# Mutating a minibinder against a Paraburkholderia thioredoxin family protein

The target is a thioredoxin family protein from Paraburkholderia, and the binder is a helical minibinder of 64 residues.

Target sequence: MKLTRMMPSALAALLFSMTAFAGTTAPFDQKMFDDLAHTGKPVIISVRAPWCPICKVQVPVEDSVMKSDAFKDVTLMTVDFDSQKDILKELNVSKQSAILVYKSGREVGRSIGDKNKDSIETLMKKAI

Starting binder: MEFFDSLSSEEKEAVLRELVRMYRENRRRGGSEEERREILEIIKYLFGPFDDEELDELYYEYFQ

The site lies around the target's Cys-Pro-Ile-Cys motif. It includes Trp51, Asp82, Lys95, Gln96 and Lys115 in loops, Pro53, Ile54, Lys56 and Lys85 in helices, and Ser97 and Ile112 in strands.

All structures and changes in binding here come from computation, not experiment. Each mutant is made from the best design so far, the incumbent, and compared with it. The first incumbent is the starting binder, which the model cannot place reliably on the target.

## Lys12→Asp and Phe47→Tyr

Together, Lys12→Asp and Phe47→Tyr are predicted to diminish binding. The first reverses a charge in the binder's second helix, and the second adds a hydroxyl to a ring in its third. Neither design docks convincingly, and the two effects cannot be separated.

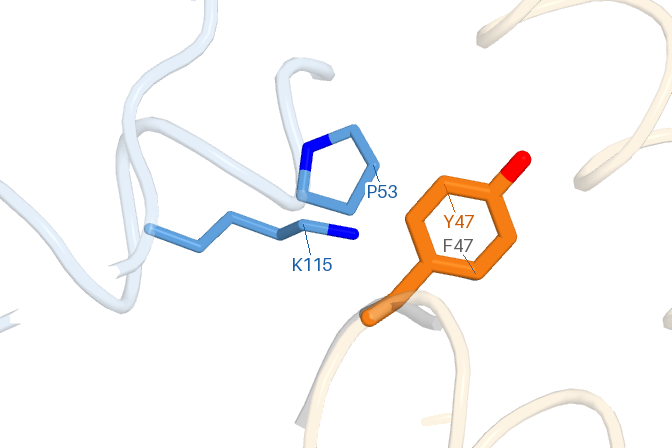
Phe47→Tyr near target Pro53 and Lys115, with the old binder laid onto the new pose; close-ups show the old side chain gray, the new one orange and target residues blue. Dashes in these pictures mark polar contacts in a single prediction; a bond that most other predictions lack is treated as absent in the text.

## Glu54→Lys

Glu54→Lys scores below the incumbent. It turns an acid in the binder's fourth helix into a base, but there are no dependable contacts, before or after, to explain the decline.

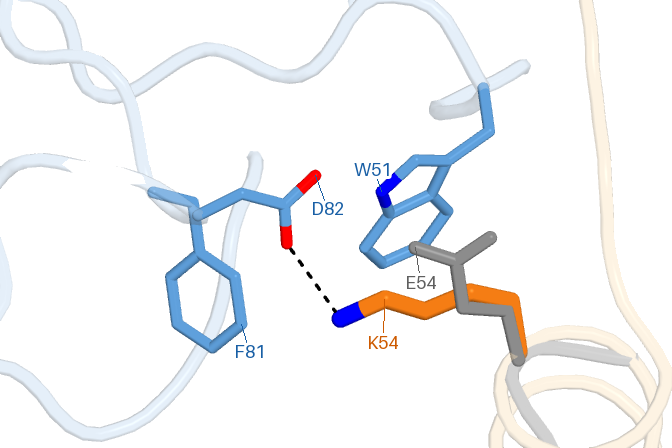
Glu54→Lys with target Trp51, Phe81 and Asp82, the old binder laid onto the new pose.

## Glu54→Arg

Glu54→Arg is computed to be unfavorable, and the placement stays uncertain. Two different bases now give the same result, which suggests that positive charge is unwelcome here, perhaps because the site has several lysines.

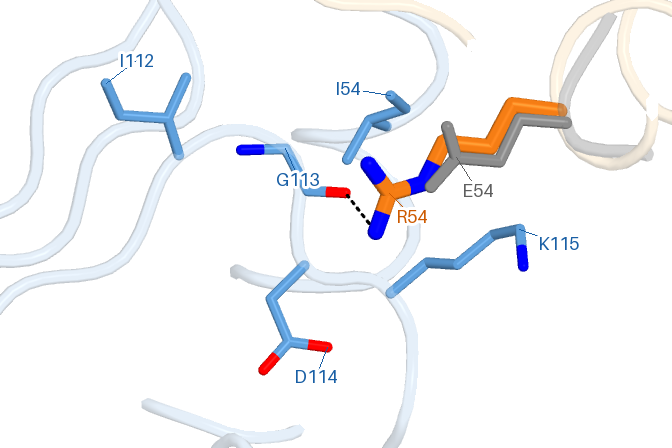
Glu54→Arg with target Ile54, Asp114 and Lys115, the old binder laid onto the new pose.

## Phe50→Asp

With Phe50→Asp, the binder is less likely to bind, by the model. A greasy ring in the loop between its third and fourth helices gives way to a small, charged group. Lost hydrophobic surface is a plausible cause, though no trustworthy pose confirms it.

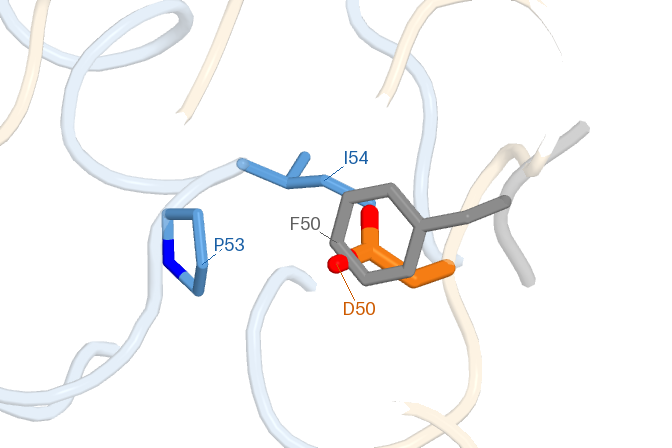
Phe50→Asp with target Pro53 and Ile54.

## Phe50→Ile

Phe50→Ile scores about level with the incumbent and is not kept. Unlike aspartate, isoleucine preserves the loop's nonpolar character, which may be why it costs nothing. The binding mode remains unresolved.

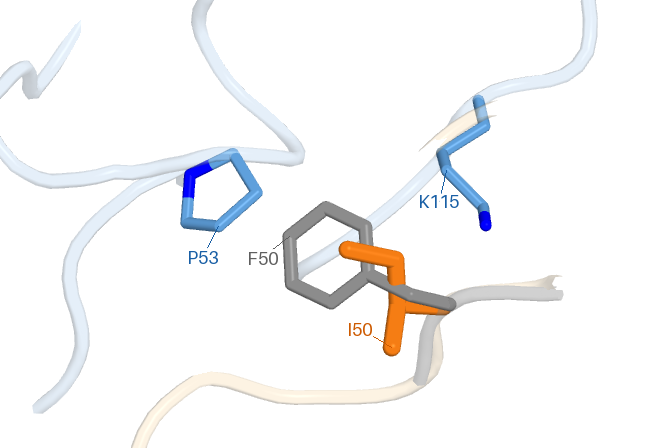
Phe50→Ile with target Pro53 and Lys115, the old binder laid onto the new pose.

## Ser32→Asp

Ser32→Asp is computed to be roughly neutral and is set aside. It adds negative charge to the loop before the binder's third helix without settling the binder on the target.

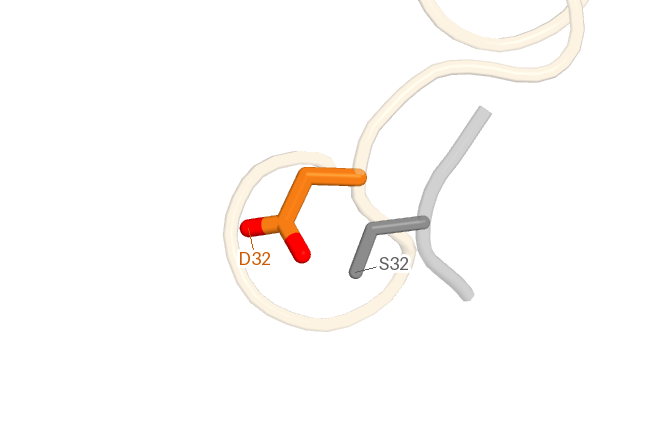
Ser32→Asp, with no target residue close enough to be drawn.

## Phe50→Tyr

Phe50→Tyr leaves predicted binding essentially unchanged, so phenylalanine stays. The loop keeps an aromatic ring and gains a hydroxyl. As with isoleucine, a largely nonpolar replacement seems tolerated but yields no clear pose.

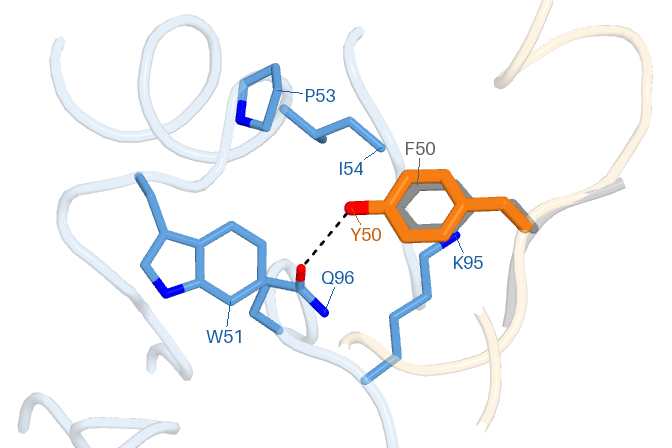
Phe50→Tyr with target Trp51, Pro53 and Ile54, the old binder laid onto the new pose.

## Glu54→Asp

Glu54→Asp scores much the same as the incumbent and is dropped. The side chain is shorter but still acidic, and docking is still uncertain. Set beside lysine and arginine, this suggests that charge matters more than length here.

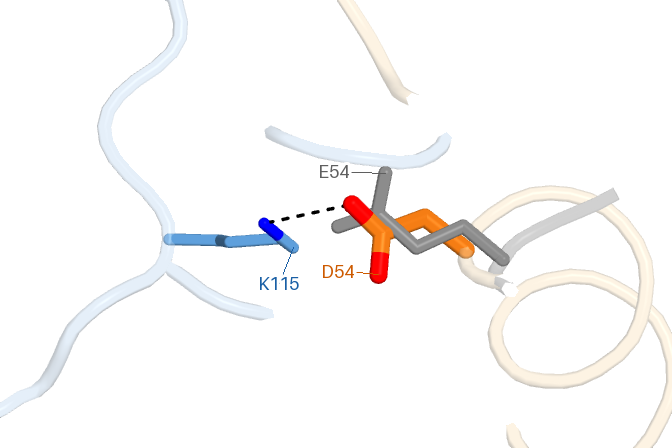
Glu54→Asp with target Lys115.

## Lys12→Phe

Lys12→Phe is predicted to diminish binding. A flexible, positive side chain in the second helix becomes a rigid, neutral ring. With neither version reliably placed, contacts offer no explanation, and the starting binder remains the incumbent.

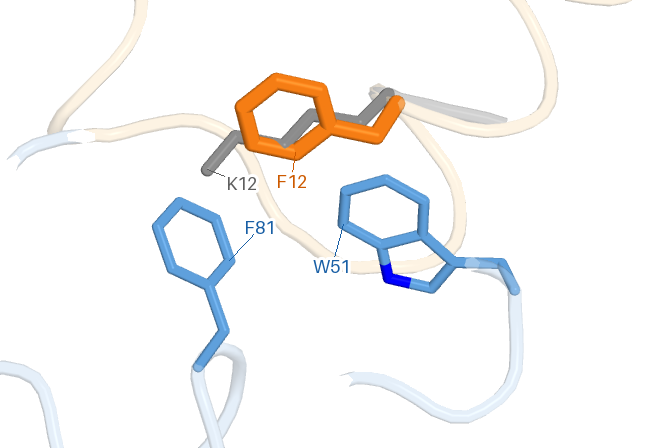
Lys12→Phe with target Trp51 and Phe81, the old binder laid onto the new pose.

## Gly48→Leu

Gly48→Leu is predicted to boost binding greatly and becomes the incumbent. The binder now has a well-defined pose, in which Leu48, in the loop just after the third helix, nestles against target Ile54 and Lys95.

Glycine has no side chain to bury and leaves a loop flexible. Leucine can cover both the isoleucine and the hydrocarbon stem of the lysine, so it probably acts as a hydrophobic anchor. It may also stiffen the loop.

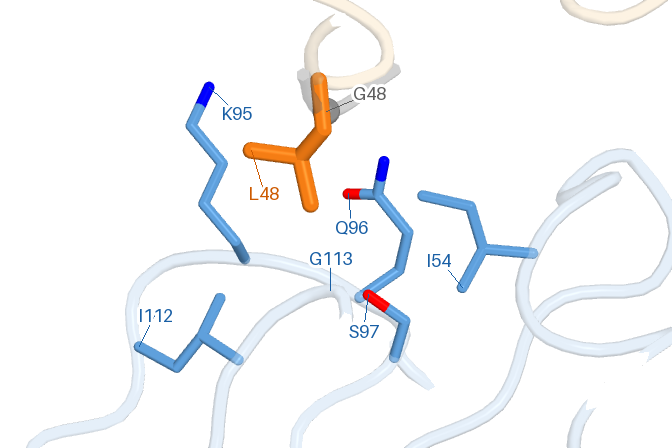
Gly48→Leu among target Ile54, Lys95, Gln96, Ser97, Ile112 and Gly113.

## Leu48→Ala

Leu48→Ala scores far below the incumbent. The contacts with target Ile54 and Lys95 disappear along with the defined pose. Alanine also restricts a backbone more than glycine does, so stiffening alone seems insufficient. The likelier requirement is a side chain long enough to reach the hydrophobic surface, and Leu48 stays.

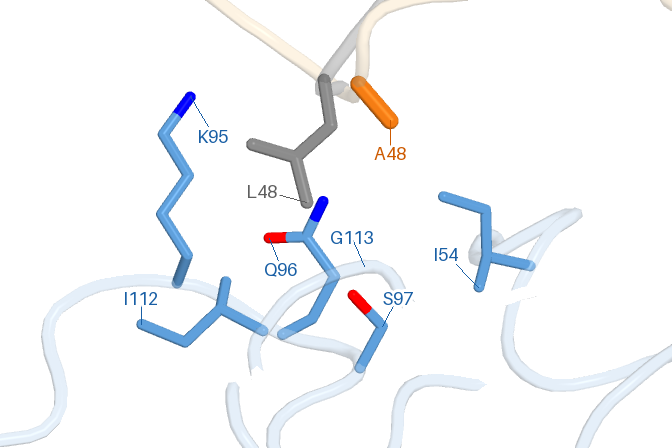
Leu48→Ala among target Ile54, Lys95, Gln96, Ser97, Ile112 and Gly113.

## Phe50→Trp

Phe50→Trp makes the binder much less likely to bind, by the model. In the incumbent, Phe50 rests on target Pro53 and Ile54, extending the nonpolar patch beside Leu48. With tryptophan, the binder can no longer be placed with confidence.

The double ring may be too bulky for this spot. The smaller isoleucine and tyrosine are tolerated, although only the undocked starting binder provides that comparison.

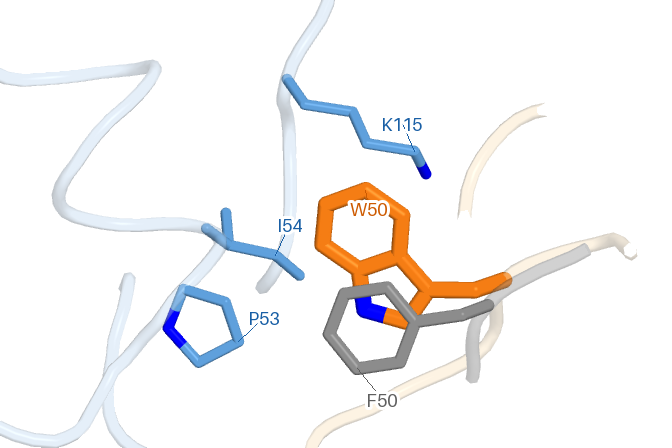
Phe50→Trp with target Pro53, Ile54 and Lys115.

## Phe47→Tyr

Phe47→Tyr, now alone and with Leu48 present, is computed to be favorable and is carried forward. Phe47 lies against target Trp51 and makes a backbone hydrogen bond to Gln96. Tyr47 keeps the Trp51 contact but not that bond. Meanwhile, in the binder's first helix, Phe4 comes to touch Trp51 and Asp5 forms a salt bridge with target Lys85.

The hydroxyl has no evident partner, so the gain may come from a small adjustment that engages the first helix. The earlier result with Lys12→Asp shows how a mutation can fare differently in other company.

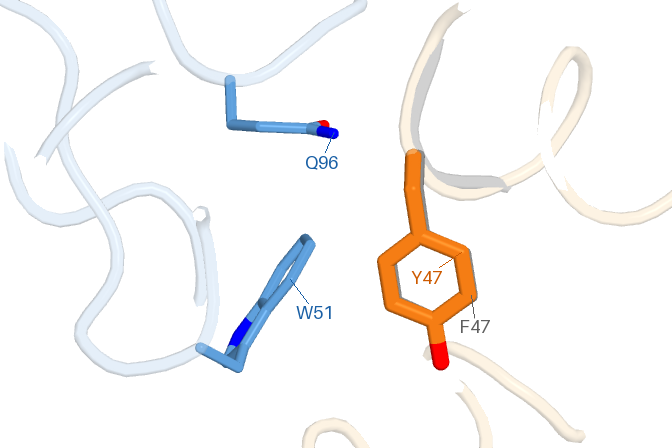
Phe47→Tyr with target Trp51 and Gln96.

## Leu58→Tyr

Leu58→Tyr is predicted to diminish binding sharply and is rejected. From the fourth helix, Leu58 touches target Pro53, whereas the mutant has no dependable pose. A compact aliphatic side chain appears to fit against the proline ring, where the longer, polar-tipped tyrosine may crowd the interface.

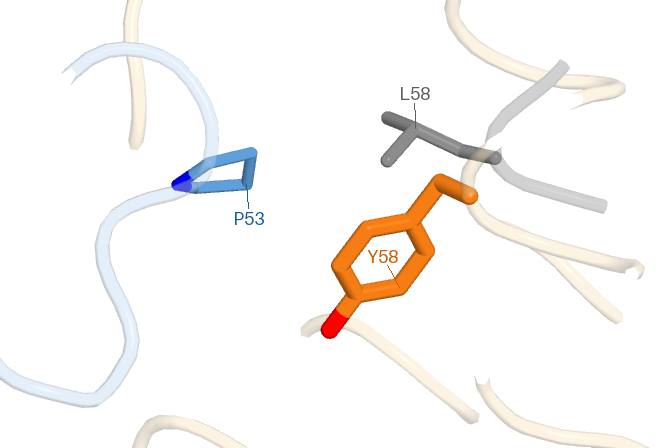
Leu58→Tyr with target Pro53.

## Lys12→Asp

On its own, Lys12→Asp scores far below the incumbent. Lys12 does two jobs: it lies along target Trp51 and forms a salt bridge with Asp82. The mutant loses its defined pose altogether.

Aspartate is probably too short to cover the tryptophan, and it would bring like charges together at Asp82. This may also account for the decline when it is paired with Phe47→Tyr, though that comparison lacks a reliable structure.

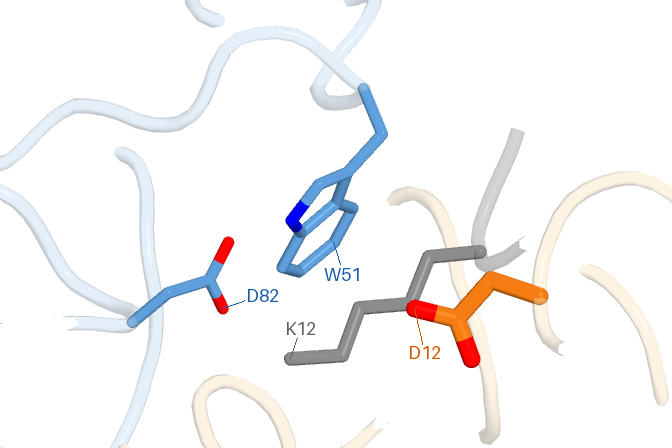
Lys12→Asp with target Trp51 and Asp82, the mutant laid onto the earlier design's pose.

## Lys12→Tyr and Glu13→Phe

The pair Lys12→Tyr and Glu13→Phe is computed to be strongly unfavorable and is discarded. The salt bridges from Lys12 to target Asp82 and from Glu13 to target Lys56 both vanish. Instead, Tyr12 meets Trp51 and Phe81, and Phe13 meets Trp51.

The binder also shifts. Its Phe4 leaves Trp51 for target Phe81 and Lys85, with a backbone hydrogen bond to the latter. Asp5 loses its salt bridge to Lys85, and Leu16 comes off Pro53. The new aromatic contacts apparently do not repay these losses. Neither mutation can be blamed alone, although every mutant lacking Lys12 scores below its incumbent.

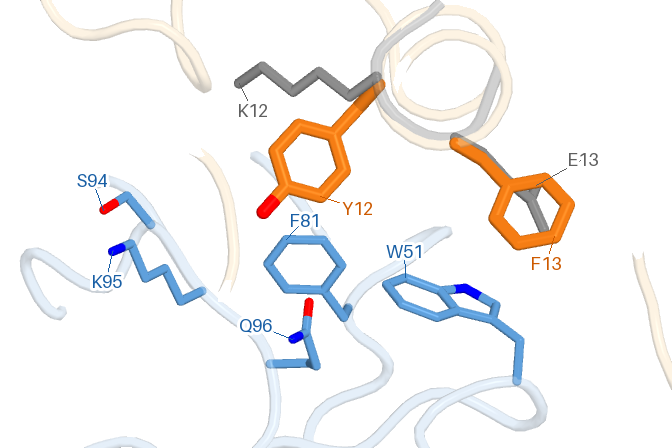
Lys12→Tyr and Glu13→Phe with target Trp51, Phe81, Lys95 and Gln96, the old binder laid onto the new pose.

## Tyr45→Glu and Leu46→Phe

Combining Tyr45→Glu with Leu46→Phe is predicted to boost binding, and both are kept. These residues sit near the end of the third helix. Before and after, the backbone of binder residue 45 hydrogen-bonds to target Lys95, and that of residue 46 to Gln96.

The unchanged contacts do not explain the gain. Glutamate might complement the nearby lysine's charge, or phenylalanine might steady the helix, but neither mutation is tested alone.

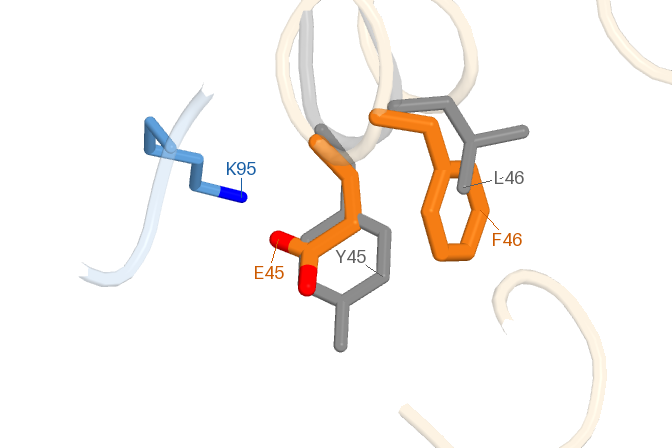
Tyr45→Glu and Leu46→Phe with target Lys95.

## The resulting design

The overall best design carries Tyr45→Glu, Leu46→Phe, Phe47→Tyr and Gly48→Leu. By the model, it is far more likely to bind than the starting binder, and its interface is confidently predicted.

Final binder: MEFFDSLSSEEKEAVLRELVRMYRENRRRGGSEEERREILEIIKEFYLPFDDEELDELYYEYFQ

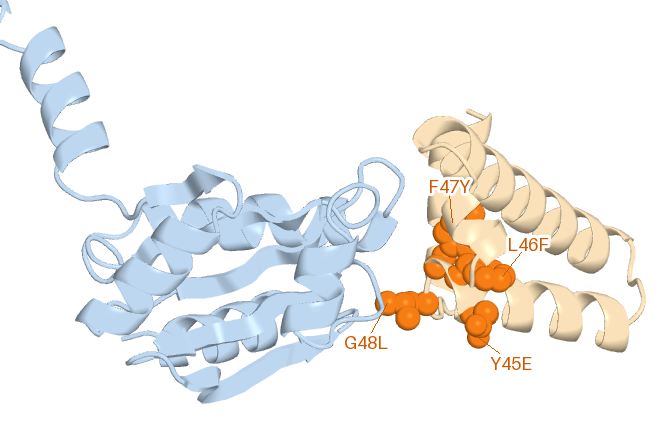
The whole final complex, with the target pale blue, the binder pale orange and side chains that differ from the start as orange spheres.

## What this target wants from a binder

The predictions favor a hydrophobic center over target Trp51, Pro53 and Ile54. The clearest need is a leucine-sized side chain at binder position 48, reaching Ile54 and Lys95. Phe50 covers Pro53 and Ile54 and touches Lys115, while Leu16 and Leu58 also meet Pro53. Target Trp51 is surrounded by Phe4, Lys12, Glu13 and position 47, where tyrosine is preferred to phenylalanine.

Around this center, they favor matched charges: binder Lys12 with target Asp82, Asp5 with Lys85, and Glu54 with Lys115. The backbones of binder Glu45, Phe46 and Pro49 add hydrogen bonds to target Lys95, Gln96 and Lys115, respectively.

The model argues against glycine or alanine at binder position 48, aspartate or tryptophan at 50, a base at 54, tyrosine at 58, and an acid or aromatic ring in place of Lys12. Filling the space at Ile54 is rewarded, whereas adding bulk where the binder already meets Pro53 is not.